# Fitting an antibody to acylphosphatase

How does a protein grip a site that mixes exposed backbone, positively charged arginines and aromatic rings? An acylphosphatase from Phycisphaerae poses this problem for an antibody Fv.

Target: MSVTRRVVIFAGRVQGVGFRYTACELAKPLRFSGTVRNLADGTVELVAEGYDQDIDQLVRDLRERFAGFILNVVQTTAPPEGLVGPVKVIY

Starting antibody: VH: EVQLVESGGGLVQPGGSLRLSCAASGFTFSDYWMSWVRQAPGKGLEWVANINEAGTIIYYLDSLKGRFTISRDNAKNSLYLQMNSLRAEDTAVYYCARLDDEGGMQFYPWGQGTLVTVSS VL: DIQMTQSPSSLSASVGDRVTITCRASQGFSFLAAWYQQKPGKAPKLLLYAADNRDSGVPSRFSGSGSGTDFTLTISSLQPEDFATYYCQQEYLGKITFGQGTKVEIK

Here is the predicted structure of the unmutated complex.
């Protein structure tokens, strides 16, 4: 198992619904670092660095919590950039 | 400190129009969602509309959609509510409020409100 | 339509009493209840956000709990300055709904 970097884009009714706060709260017990932000096109970007199983757990929890709001999720993998600290909101 | 100041309220006849303004200071206005919330005399709070940082995502109370338009001018640190086809039931104090999307969808701060009276 | 029902609509209590106000949404699911205090002629004041977080400067006698559709506000020892109307608030699908309010009178 190795640390991966994943960029996850959530599309749908995802802004103005407490999505970023919820992502940070759900991430607290998981073992990764990351950022979450609203993008200008109405999507939410999650960047996560950690083990795939923990990142997968957060994505599952968000899809369940926001079932019916999330219309599409696009994920890409990249080399880790050394993120540290808890998941935080950025702008 | 952080302040929101509404203006533009007053007496207007049914069917008329009115534009409310809210001047923001003490924070980076363009970083926040903004809202209008109203309260009819002796009644509870009723949400009117939300607008995102860039003015590109807007939610309205369904019954007001088409009559009311929320907008913002980030260069002027100002929020607006254009109210058309006004009715007696639109009589209320209108509050400007900052919406904290990051902090859990709460309103802080609130302005002191501006009274709109719709009567013949 | 989402409706928020507060209980009770009004109450009278003595200084020192424990007061509990409940708020129930007709549908929706959220961590994200907020509570406001409003005194006559004043704008609402934020007390609690995200169900159980006190806003800065709010006395520790105010506490909150709940999730989903059911939320509570508790005042552990009512004080004379707590005479006010209290509103809950929830968000669902980008829309904000307030409860109808609970008027608290000190007796």

All structures and outcomes here are computed rather than measured, and real binding may differ. Antibody residues are labelled heavy or light and numbered sequentially along each chain. Each variant is compared with the template, the best design so far.

## The light loops and heavy Y59

What follows from F to Y at light position 29 with G to W at light position 94? The phenylalanine rests against target R65, and the glycine grazes target R13, G16 and V17.

Result: Predicted affinity is lower. Neither new residue can be placed reliably, so contacts offer no explanation.

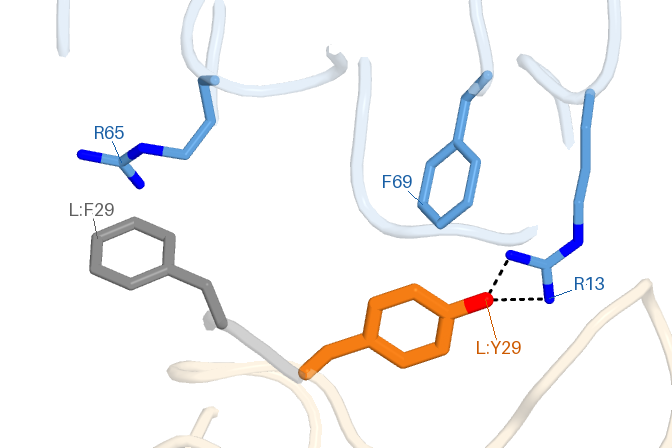
F to Y at light position 29 near target R13, R65 and F69, with the old side chain gray, the new one orange and target residues blue. Each close-up shows one of several predicted models, with close polar atoms joined by dashes; a bond that most other predictions lack is treated as absent in the text.

Light S30 has no stable target contact. What does S to R at this position do?

Result: Predicted binding is about the same, although the arginine reaches target F66. The template stays.

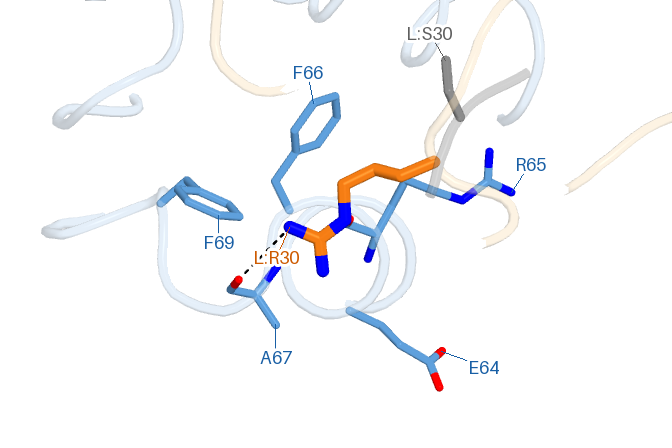
S to R at light position 30, with target E64, R65 and F66.

How does Y to N at heavy position 59 fare alongside F to L at light position 29? The tyrosine touches target R13 and hydrogen-bonds to the target's Q15 backbone, while the phenylalanine meets target R65.

Result: The pair is computed to be unfavorable. The new geometry is uncertain, and neither mutation can be singled out.

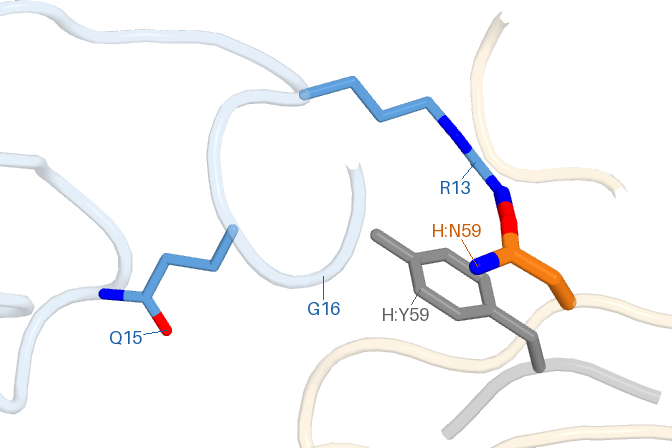
Y to N at heavy position 59, with target R13, Q15 and G16.

## Heavy-chain acids and light F31

Heavy E102 lies against target V89 and hydrogen-bonds to target Y91. What happens with E to A at this position?

Result: The mutation is predicted to boost binding greatly and enters the template. Alanine keeps the V89 contact but loses the hydrogen bond. Heavy E53 gains a salt bridge to target R20, and heavy D101 gains contact with target G16 and a hydrogen bond to the target's V17 backbone. Removing a neighboring charge may let these acids settle more effectively.

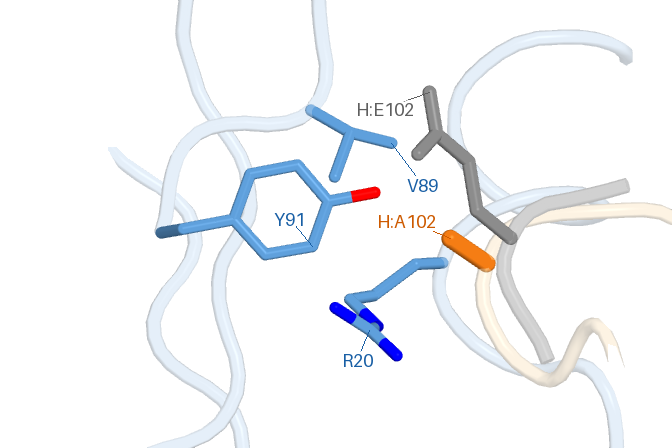
E to A at heavy position 102, with target R20, V89 and Y91.

What about E to P at heavy position 53 with F to Y at light position 31? The glutamate pairs with target R20, and the phenylalanine touches target T22 and R65.

Result: Predicted affinity drops. Proline loses the salt bridge, and tyrosine retains only R65. Either loss could contribute.

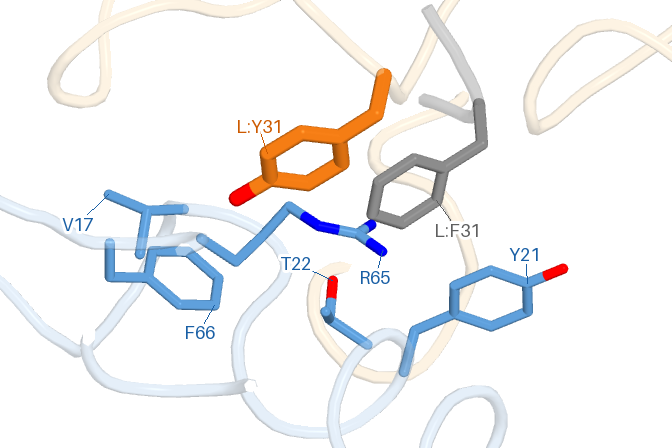
F to Y at light position 31, with target Y21, T22, R65 and F66.

## Around the target's helices

Light L93 contacts target R13 and F69, and its backbone hydrogen-bonds to R13. Does L to Q here matter?

Result: The computed effect is roughly neutral, so leucine stays. Glutamine keeps F69 but loses R13, while heavy E53 gains a possibly compensating hydrogen bond to target N38.

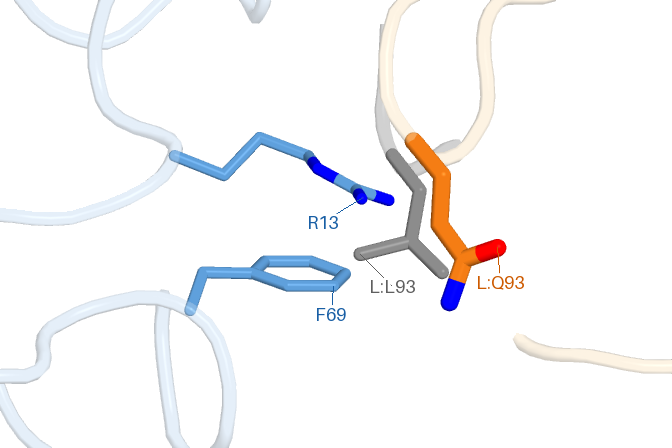
L to Q at light position 93, with target R13 and F69.

Light L32 leans on target Y21. How does L to Q at this position fare?

Result: It is predicted to diminish binding, despite new hydrogen bonds from the glutamine to target T22 and from heavy E53 to target N38. The lost nonpolar contact with the Y21 ring is probably worth more.

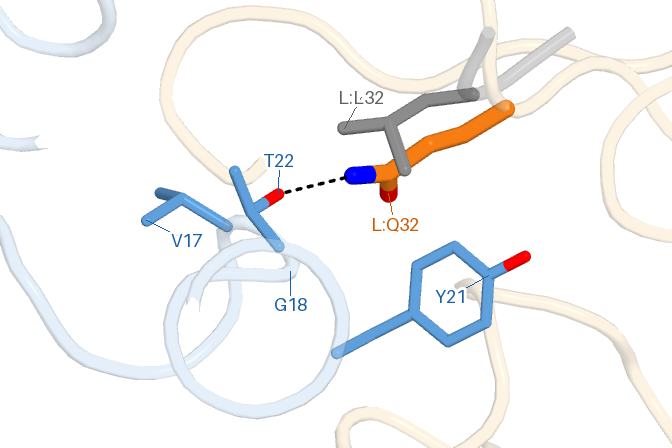
L to Q at light position 32, with target Y21 and T22.

In this template, light F29 only brushes target R65. What does F to E at this position do?

Result: Predicted affinity hardly moves, and the template stands. Glutamate finds no lasting partner, while heavy E53 hydrogen-bonds to target N38. The ring apparently contributes little in this setting.

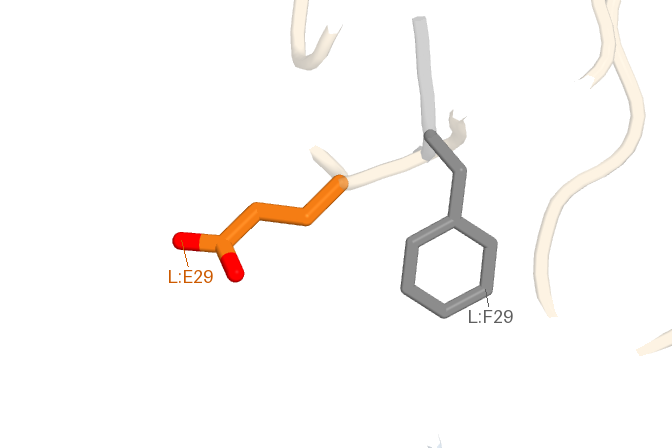
F to E at light position 29, with the old antibody overlaid on the new pose and no target residue near enough to draw.

Heavy G103 skims target Y21. What follows from G to I here?

Result: The mutation is computed to be unfavorable. Isoleucine still only skims Y21. Heavy E53 loses its salt bridge to target R20, heavy D101 its bond to the target's G18 backbone, and light L93 its packing against target R13. Glycine may permit a loop shape that supports these contacts.

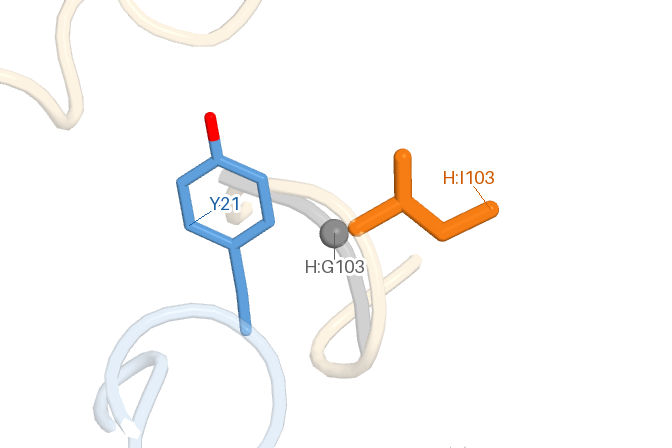
G to I at heavy position 103, with target Y21.

## Heavy CDR1 and its partners

What comes of W to N at heavy position 33 with Y to N at heavy position 59? The tryptophan covers target Q15 and G16, and the tyrosine hydrogen-bonds to the Q15 backbone.

Result: Predicted affinity is lower. Heavy N33 scarcely reaches G16, and heavy N59 bonds to target R13 instead. Heavy CDR2 gains other contacts, but heavy D101 loses hydrogen bonds to target V17, G18 and N38. One or both rings may help align the target loop with D101.

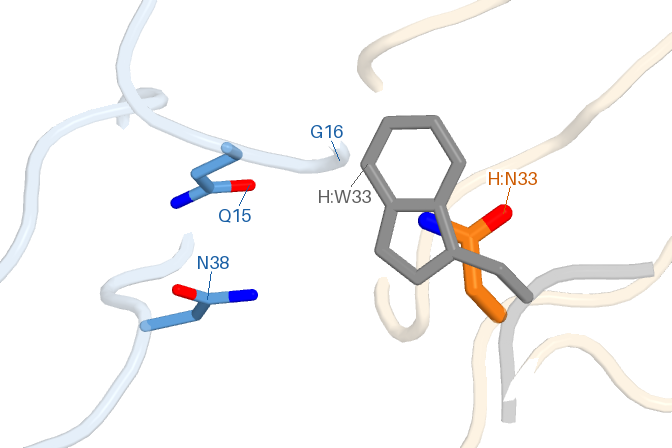
W to N at heavy position 33, with target Q15, G16 and N38.

Heavy D31 just reaches target Y91. Does D to E at this position change anything?

Result: Binding is predicted to stay about level, and the mutation is not kept. The longer acid makes fuller contact with Y91, apparently to little effect.

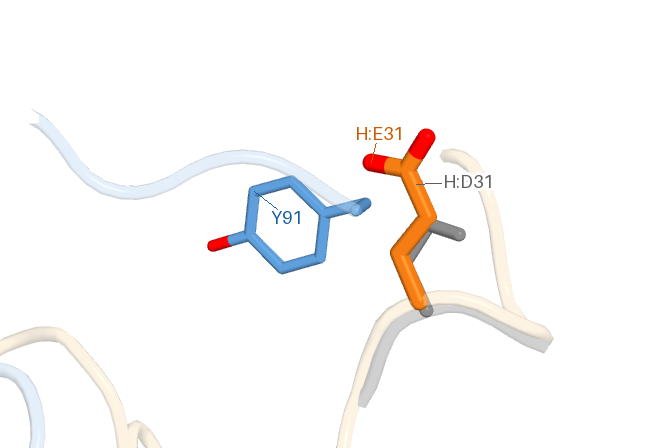
D to E at heavy position 31, with target Y91.

How does W to Y at heavy position 33 combine with L to F at light position 32? The tryptophan lies over target Q15 and G16, and the leucine against target Y21.

Result: Together they are predicted to diminish binding sharply. Tyrosine touches G16 and bonds to its backbone but loses Q15. Phenylalanine keeps Y21, while light Y92 loses target F69. Side-chain size may matter at either position.

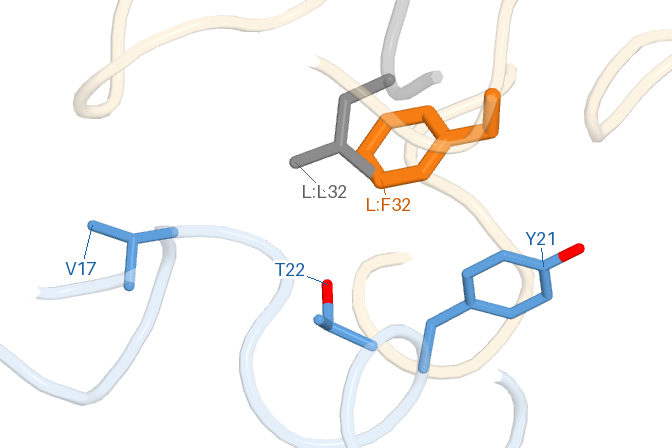
L to F at light position 32, with target V17, Y21 and T22.

## The CDR3 loops and target R13 to R20

What follows from E to N at light position 91 with K to E at light position 95? The glutamate touches target V17, and the lysine has no regular target partner.

Result: Predicted affinity is higher, and both mutations join the template. Light N91 hydrogen-bonds to the V17 backbone, and light E95 grazes target R13. A neutral amide may suit the backbone, and an acid the nearby arginine, but their contributions cannot be separated.

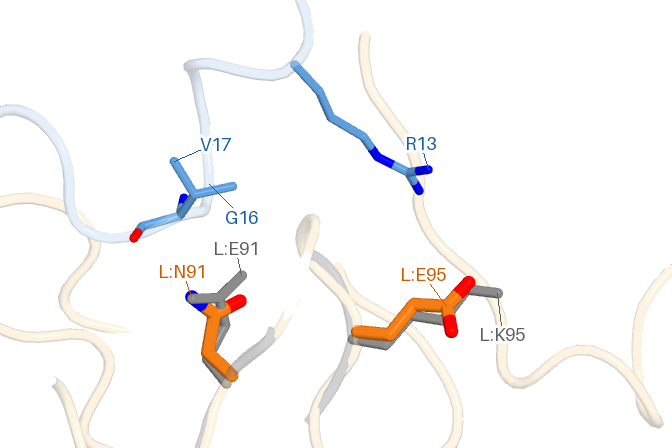
E to N at light position 91 and K to E at light position 95, with target R13, G16 and V17.

What about L to F at heavy position 99 with L to Y at light position 93? The heavy leucine has no consistent target contact. The light one touches target R13 and F69 and bonds to R13 through its backbone.

Result: The pair is computed to be favorable and is carried forward. Heavy F99 brushes target G16, and light Y93 preserves the leucine's contacts. Among other shifts, heavy N52 and E53 gain hydrogen bonds to target Q15 and N38 respectively, while heavy D101 loses its bond to N38. Either ring may subtly reseat the interface.

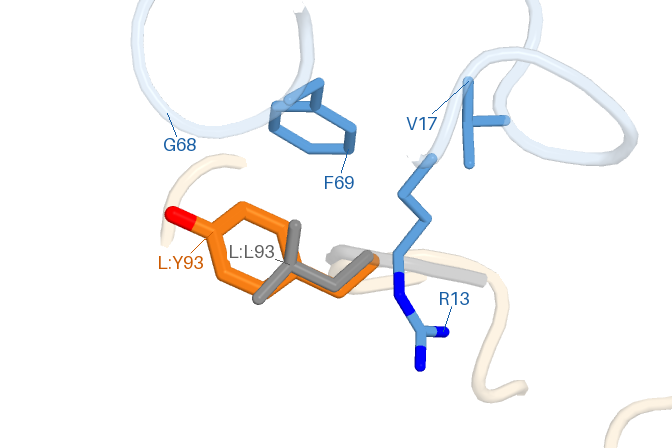
L to Y at light position 93, with target R13, V17, G68 and F69.

How does Y to W at heavy position 59 fare with D to G at heavy position 101? The tyrosine meets target R13 and bonds to the target's Q15 backbone. The aspartate hydrogen-bonds to the backbone of target G16, V17 and G18 and forms a salt bridge with target R20.

Result: Predicted affinity is far lower. Tryptophan keeps R13 but loses the Q15 bond, and glycine only grazes G18 and R20. Losing a carboxylate suited to both backbone amides and arginine is a plausible cause, though this variant does not isolate it.

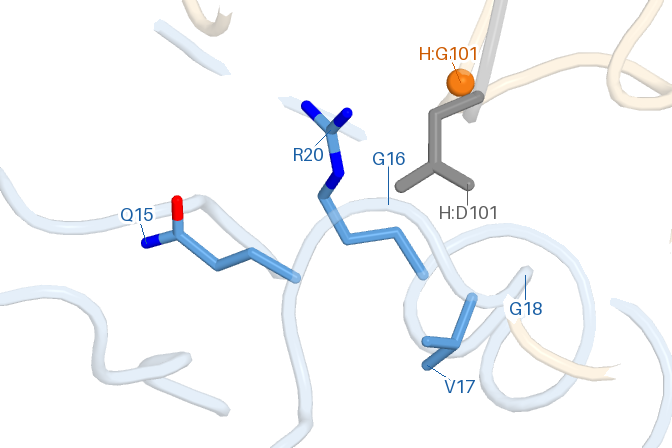
D to G at heavy position 101, with target G16, V17, G18 and R20.

## The whole interface

The best design carries E to A at heavy position 102, L to F at heavy 99, E to N at light 91, L to Y at light 93 and K to E at light 95. Its predicted affinity is far higher than the starting antibody's, and its interface is modelled with confidence.

Final antibody: VH: EVQLVESGGGLVQPGGSLRLSCAASGFTFSDYWMSWVRQAPGKGLEWVANINEAGTIIYYLDSLKGRFTISRDNAKNSLYLQMNSLRAEDTAVYYCARFDDAGGMQFYPWGQGTLVTVSS VL: DIQMTQSPSSLSASVGDRVTITCRASQGFSFLAAWYQQKPGKAPKLLLYAADNRDSGVPSRFSGSGSGTDFTLTISSLQPEDFATYYCQQNYYGEITFGQGTKVEIK

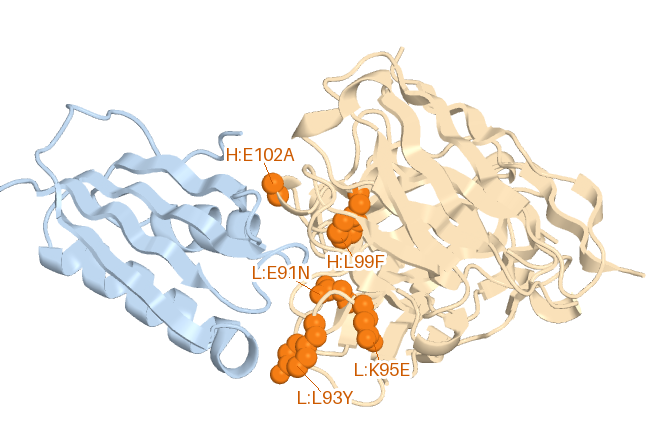
The final complex, with the target pale blue, the antibody pale orange and mutated side chains as orange spheres.

The predictions favor acids at heavy 101 and 53 facing target R20, with heavy W33 and Y59 flanking target Q15. They favor a small, neutral residue at heavy 102, glycine at heavy 103, and leucine at light 32 against target Y21. Light N91 with light E95, and heavy F99 with light Y93, are supported only as pairs.

Light 29, light 30 and heavy 31 each tolerate a substitution without predicted gain. The predictions argue against glutamate at heavy 102, bulk at heavy 103, a polar amide at light 32, and combinations that replace heavy W33, E53, Y59 or D101.